Biochemist: This site on the transglycosylase SLT domain-containing protein from Paenibacillus mixes aromatic rings with charged and small polar side chains. How does a helical minibinder cover the rings while satisfying their polar neighbours?

The target: MLGKLKSPGDAGAYTNYYKTTKAAKANPKNYAVASAAIASALKNSGKPAEWQKPLEELVARESSYNPNAKNPKSSASGLFQFLDGTRANYGGRKVDWNDPYQQAVNGIQYVVDRYGDPYKALKFWDKNKWY

The starting binder: QETEEEREEELRELIDYLEHLIDKLIESIEIFIEEVKKGSSPEKIIRLIREIIILIREIIKTIKLIIKVL

Co-folded model of the target and the binder:
Amino acid sequence: MLGKLKSPGDAGAYTNYYKTTKAAKANPKNYAVASAAIASALKNSGKPAEWQKPLEELVARESSYNPNAKNPKSSASGLFQFLDGTRANYGGRKVDWNDPYQQAVNGIQYVVDRYGDPYKALKFWDKNKWY
Amino acid sequence: QETEEEREEELRELIDYLEHLIDKLIESIEIFIEEVKKGSSPEKIIRLIREIIILIREIIKTIKLIIKVL
């Protein structure tokens, strides 16, 4: 049920999770990897487990769950499509940027820093078609 | 012709990307100002200002790409 149900954490905010179903169907292996990475990152970061669905939707929109996704027109790469500068800003060389879990840990921190939670990130994305 | 149409399409895509970068920069500056007012940690404030710098660099790079297409 893609829908009009209220998202946790932000009163009145509503987000349509249309991309998760399509991207997961197109590549179930990538979805399983990304989903597990997000779940582990949320757990180990002490973030609400309910953030799973909006983060899965954000990652579906950004990379179709491909941890090796590369944008042909910029340095954006990975599950969260970080630019080279952003990867340096969020841990740099201490992070294995090929590891989906480490991508998710830093992707969640980026979302928290800018938006506070992933529901607000998706609301911004719905308006602007990027986050 | 076909090459001209392809160049025109790439130019439109780059201009759209530039517009999105500028919008993101404006939002990032507003977020930075708000977080400074809230007394957020120095670590978070540094990450936010660095993202602003990263966006400015990406904008300049995109303008240079537009010039190459022209």

Structural biologist: We can follow that through mutants, each compared with the reference, the best design so far. All structures and binding outcomes here are model predictions, not measurements.

Biochemist: Take R50N, in the binder's second helix. R50 rests against target N89.

Structural biologist: Predicted affinity rises, and this becomes the reference. N50 keeps the contact and adds a hydrogen bond to N89, although binder R47 loses its packing there. A short amide probably pairs better with the target's amide.

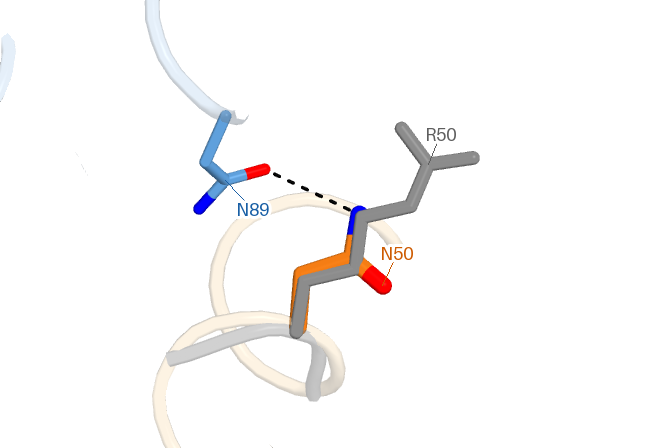
R50N beside target N89, with the old side chain gray, the new one orange and target residues blue. Only one of the repeated predictions is pictured each time, with dashes for its possible hydrogen bonds; some don't hold up in repeat predictions, and the text doesn't count them.

Biochemist: What about S28Y+E51Q? S28, in the first helix, hydrogen-bonds to target R114. E51, in the second, hydrogen-bonds to target T86 and N89 and touches Y90 and Y110.

Structural biologist: The mutant is far inferior by the score, with no reliable placement on the target. Crowding at 28 or losing the charge at 51 could be responsible.

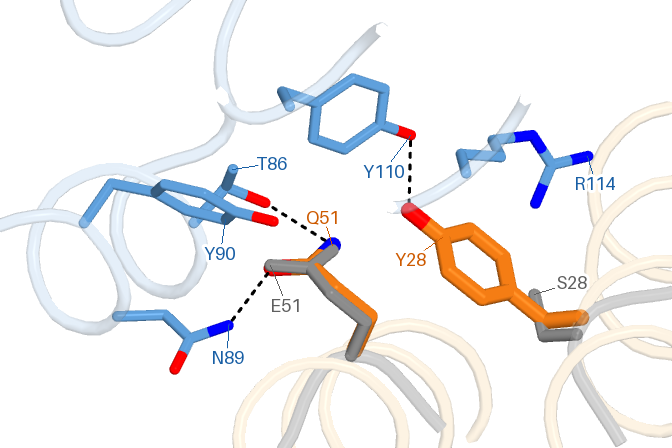
S28Y+E51Q with target T86, N89, Y90, Y110 and R114.

Biochemist: And H20I+S28W? Besides S28's bond to R114, this involves H20, which lies against target W130 and hydrogen-bonds to it.

Structural biologist: The modelled interface deteriorates sharply, and the pose becomes uncertain. A large ring again replaces the serine, suggesting limited room, though H20I may contribute.

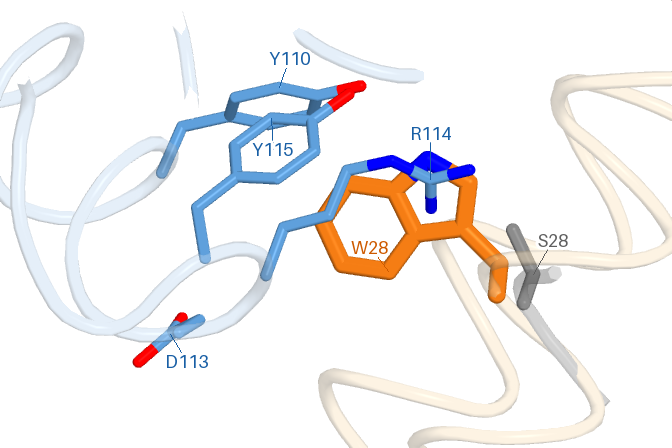
S28W overlaid on the reference pose, near target Y110, D113, R114 and Y115.

Biochemist: E58K reverses a charge in the second helix, where E58 contacts target L83.

Structural biologist: Predicted affinity falls steeply, leaving no dependable pose. The L83 contact alone doesn't explain that; the acidic group may matter.

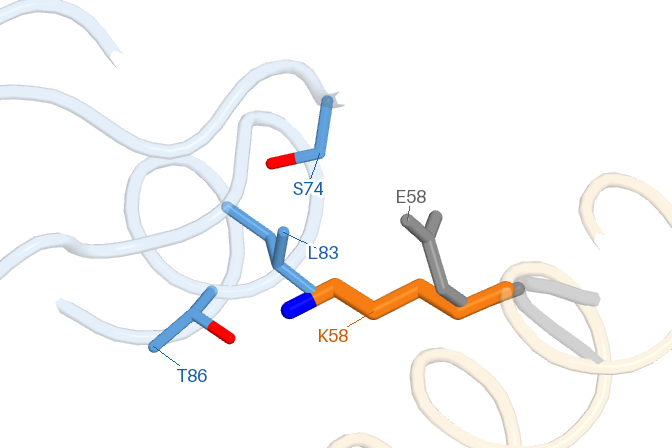
E58K overlaid on the reference pose, near target S74, L83 and T86.

Biochemist: In the same helix, L48 sits against target D113. What does L48H do?

Structural biologist: It is predicted to bind much more weakly, without a convincing arrangement. A rigid, polar ring may fit poorly in leucine's place.

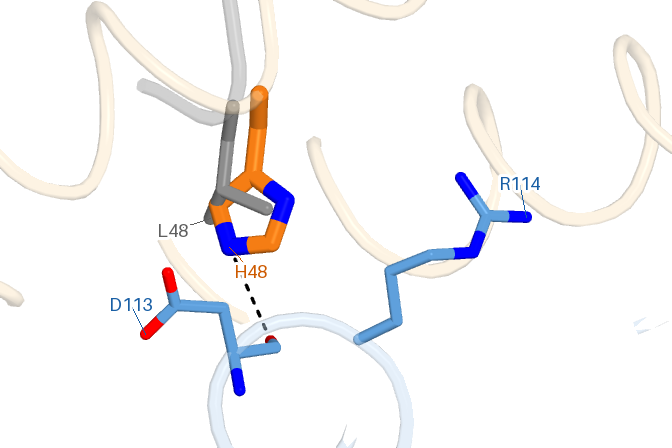
L48H with target D113 and R114.

Biochemist: Consider Y17Q+E51A. Y17, in the first helix, touches target S74, and E51 bonds to T86 and N89.

Structural biologist: By the score this is far inferior, and the binder's position is unresolved. Alanine cannot make E51's hydrogen bonds, a plausible cause, but Y17's ring is gone too.

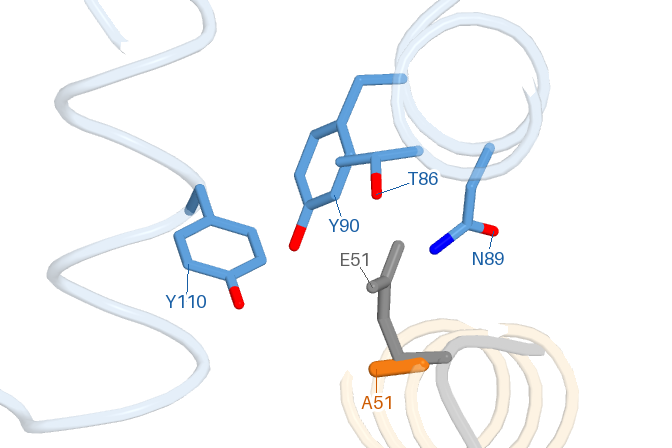
E51A with target T86, N89, Y90 and Y110.

Biochemist: How about H20K+I54A? H20 bonds to W130, and I54, in the second helix, meets target G85.

Structural biologist: The modelled interface improves greatly, giving a new reference. K20 lies on W130 without the hydrogen bond, and A54 still meets G85. Binder E58 gains hydrogen bonds to the side chain and backbone of target S75, while binder E13 loses its salt bridge to target K73 and binder K24 its packing on Y131. Alanine may let the helix settle closer, but neither replacement is tested alone.

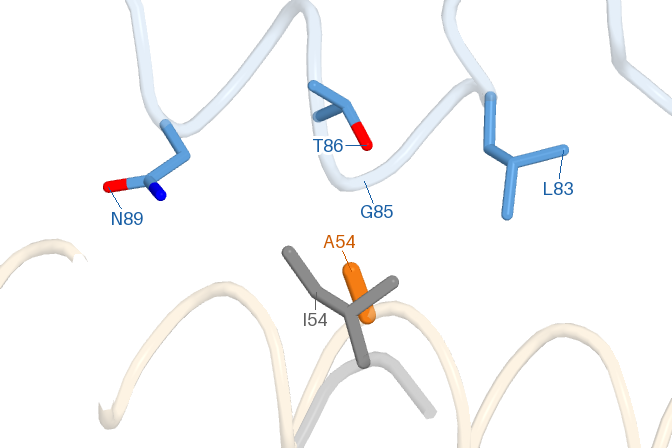
I54A with target L83, G85, T86 and N89.

Biochemist: E27, in the first helix, leans on target F124. What happens with E27Y?

Structural biologist: Predicted affinity is essentially unchanged, so the reference stays. Y27 reaches target Y115 and W130 as well as F124, yet the wider contact brings no clear gain.

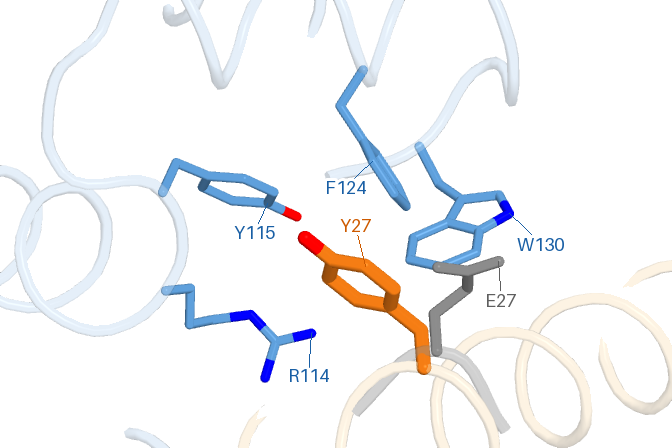
E27Y with target R114, Y115, F124 and W130.

Biochemist: And R47D? R47 forms a salt bridge with target D113, touches Y90 and has a backbone hydrogen bond with N89.

Structural biologist: There is a large fall in predicted affinity, and no trustworthy pose. Aspartate would put a negative charge near D113, probably turning attraction into repulsion.

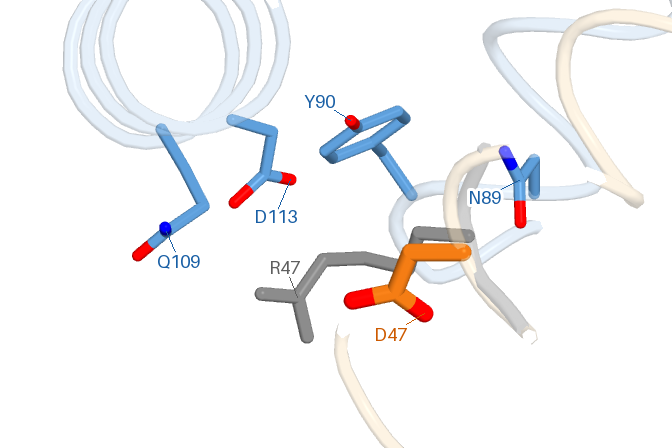
R47D overlaid on the reference pose, near target N89, Y90, Q109 and D113.

Biochemist: Take L48M+E58A. L48 now only grazes D113, while E58 bonds to S75 and touches L83.

Structural biologist: The modelled interface deteriorates badly, with no settled docking. Losing the S75 bonds is a likely cost, although position 48 has already proved sensitive.

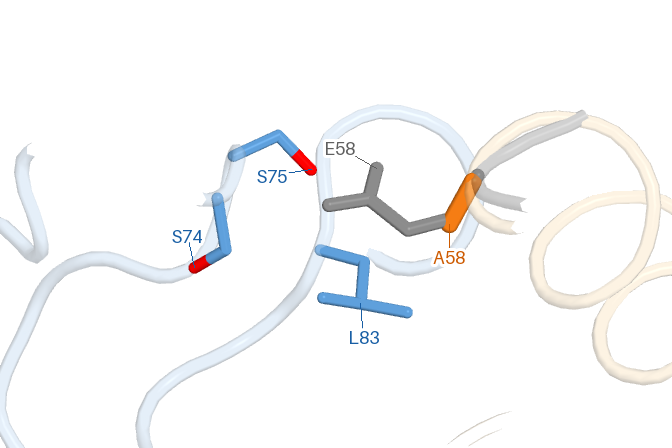
E58A overlaid on the reference pose, near target S74, S75 and L83.

Biochemist: What of L14Y, in the first helix? L14 scarcely reaches target K73.

Structural biologist: It is about level by the score and isn't kept. Y14 does lie against K73, but covering that flexible loop lysine seems to offer little.

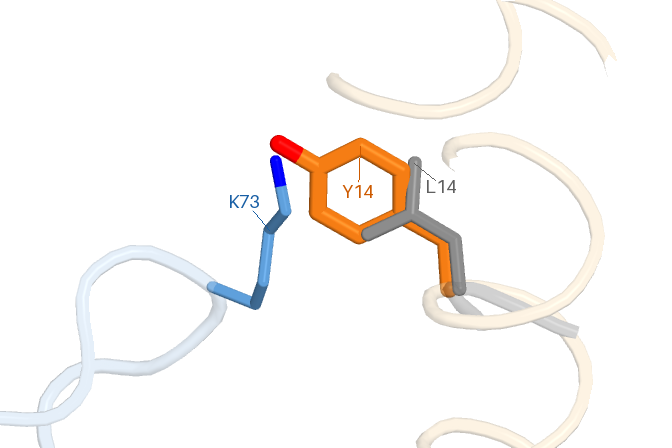
L14Y beside target K73.

Biochemist: Then K24Q. K24, in the first helix, hydrogen-bonds to target Y110 and the Y131 backbone, and lies against R114 and W130.

Structural biologist: This mutant is predicted to bind more weakly. Q24 retains only W130, and binder I31 loses contact with R114. Glutamine probably lacks the reach and charged tip for those bonds.

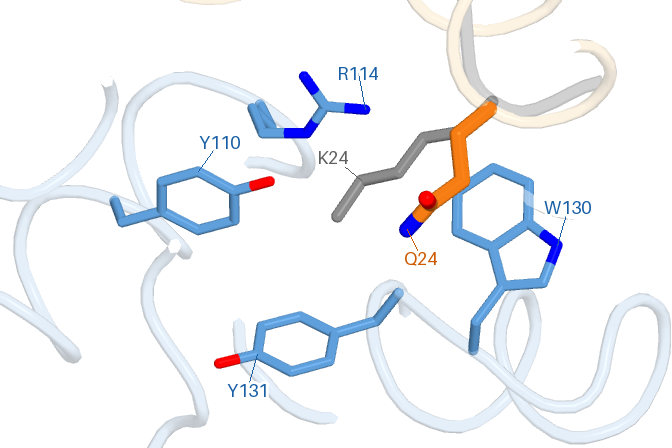
K24Q with target Y110, R114, W130 and Y131.

Biochemist: And Y17F+E27D, where Y17 touches S74 and E27 touches F124?

Structural biologist: Predicted affinity falls. Both contacts persist, and D27 even adds a salt bridge to R114, so the contacts don't explain the decline.

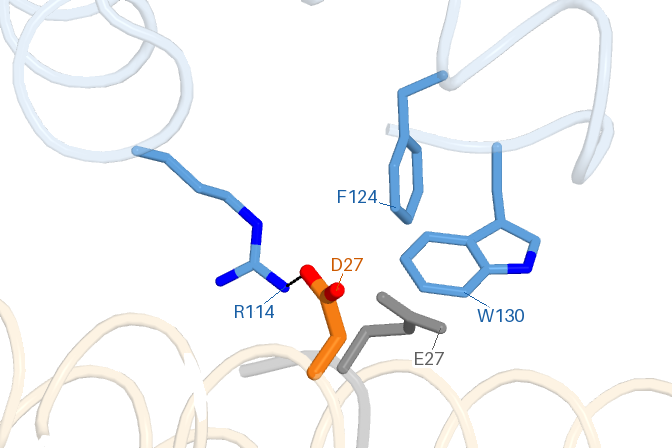
E27D with target R114, F124 and W130.

Biochemist: K24E+E51D alters both helices. K24 bonds to Y110 and Y131, and E51 to T86 and N89.

Structural biologist: It is inferior by the score. E24 merely brushes R114, and D51 keeps only its Y110 contact. Binder R47 lets go of N89 and Y90, N50 now bonds to N89 through the backbone, and I31 gains target Y115. Both new side chains are probably too short for the old bonds, and position 24 also reverses charge.

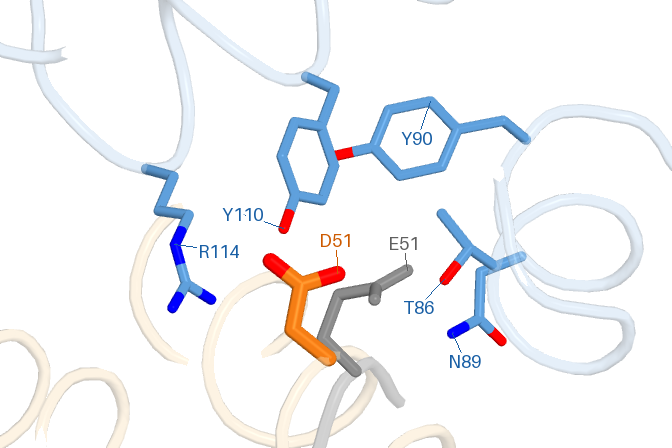
E51D with target T86, N89, Y90, Y110 and R114.

Biochemist: What about D23I+E58K? D23, in the first helix, just skims W130, and E58 holds S75.

Structural biologist: Much weaker binding is predicted, with no credible pose. E58K was damaging alone, and lysine cannot accept hydrogen bonds from S75, so this says little about D23I.

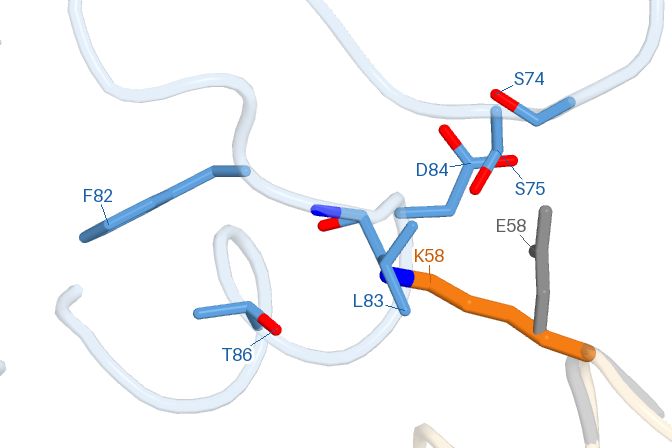
E58K overlaid on the reference pose, near target S74, S75, F82, L83, D84 and T86.

Biochemist: Consider E27F+I31L. E27 contacts F124, and I31, one helical turn along, contacts R114.

Structural biologist: The pair is predicted to bind more tightly and becomes the reference. F27 nestles among target R114, Y115, F124 and W130, while L31 stays on R114. A nonpolar ring plausibly suits this aromatic patch, but tyrosine there was neutral, so the gain could reflect the missing hydroxyl, L31 or both.

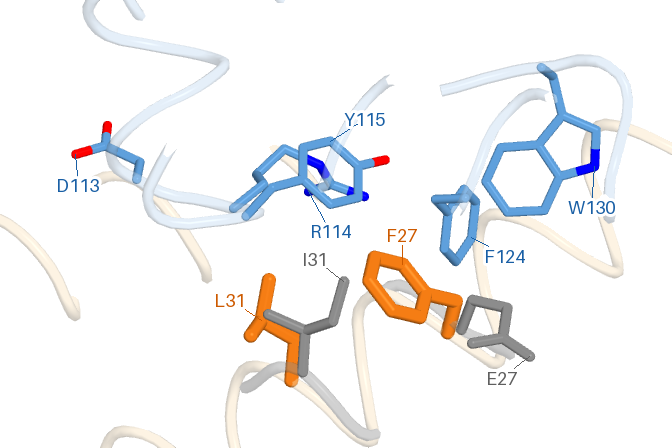
E27F+I31L with target D113, R114, Y115, F124 and W130.

Biochemist: And E43G? Binder E43, in the second helix, has no lasting contact with the target.

Structural biologist: Predicted affinity holds about steady, and the reference stands. G43 makes no steady contact either. A salt bridge between binder K61 and target D84 disappears at little apparent cost.

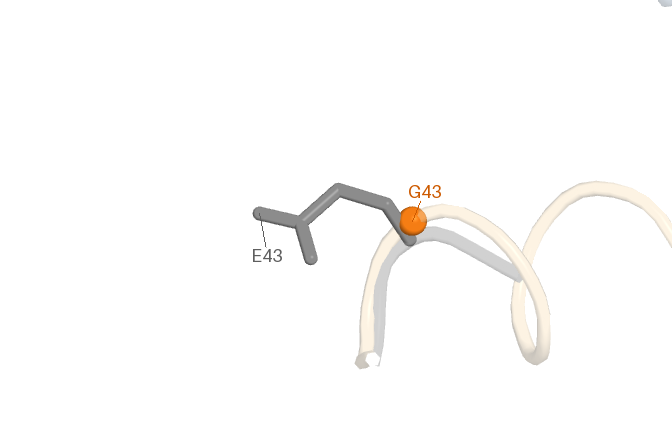
E43G, with no target residue near enough to draw.

Biochemist: How does E51T+A54T fare? E51 bonds to T86 and N89 and touches Y110, and A54 meets G85.

Structural biologist: The modelled interface deteriorates greatly. T51 only grazes N89 and R114, while T54 touches L83 and G85. Binder E58 loses its bond to the S75 backbone, F27 leaves W130, and the K73 salt bridge passes from binder E10 to E13. Lost bonds at 51 and added bulk at 54 may together shift the binder.

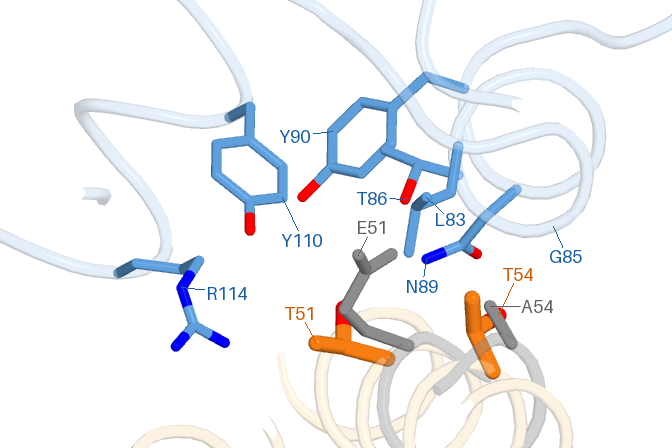
E51T+A54T with target L83, G85, T86, N89, Y90, Y110 and R114.

Biochemist: Which design comes out best overall?

Structural biologist: The one carrying H20K+E27F+I31L+N50 in place of R50, together with I54A. It is far superior to the start by the score, and its interface is predicted with confidence.

Its sequence: QETEEEREEELRELIDYLEKLIDKLIFSIELFIEEVKKGSSPEKIIRLINEIIALIREIIKTIKLIIKVL

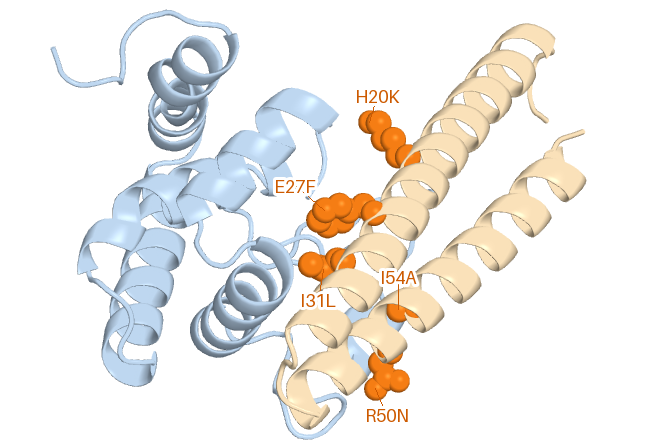
The final complex, with the target pale blue, the binder pale orange and side chains that differ from the start as orange spheres.

Biochemist: So what does this target want from a binder?

Structural biologist: On the binder's first helix, the predictions favor lysine at 24, reaching target Y110 and the Y131 backbone, and a small hydrogen-bonding residue at 28, facing R114. They also favor phenylalanine at 27 in the aromatic patch, paired with leucine at 31.

On the second helix, they favor arginine at 47 for target D113, leucine at 48, asparagine at 50 for N89, and glutamates at 51 for T86 and N89 and at 58 for S75. Alanine at 54 suits the approach to G85, alongside lysine at 20 on W130.

They argue against reversing the charge at 47 or 58, shortening 24, or putting histidine at 48. Large rings at 28 and replacements of E51 also look unfavorable, though that evidence comes only from double mutants. Extra contacts alone don't ensure higher predicted affinity, so preserve the hydrogen bonds and the R47 salt bridge before adding bulk.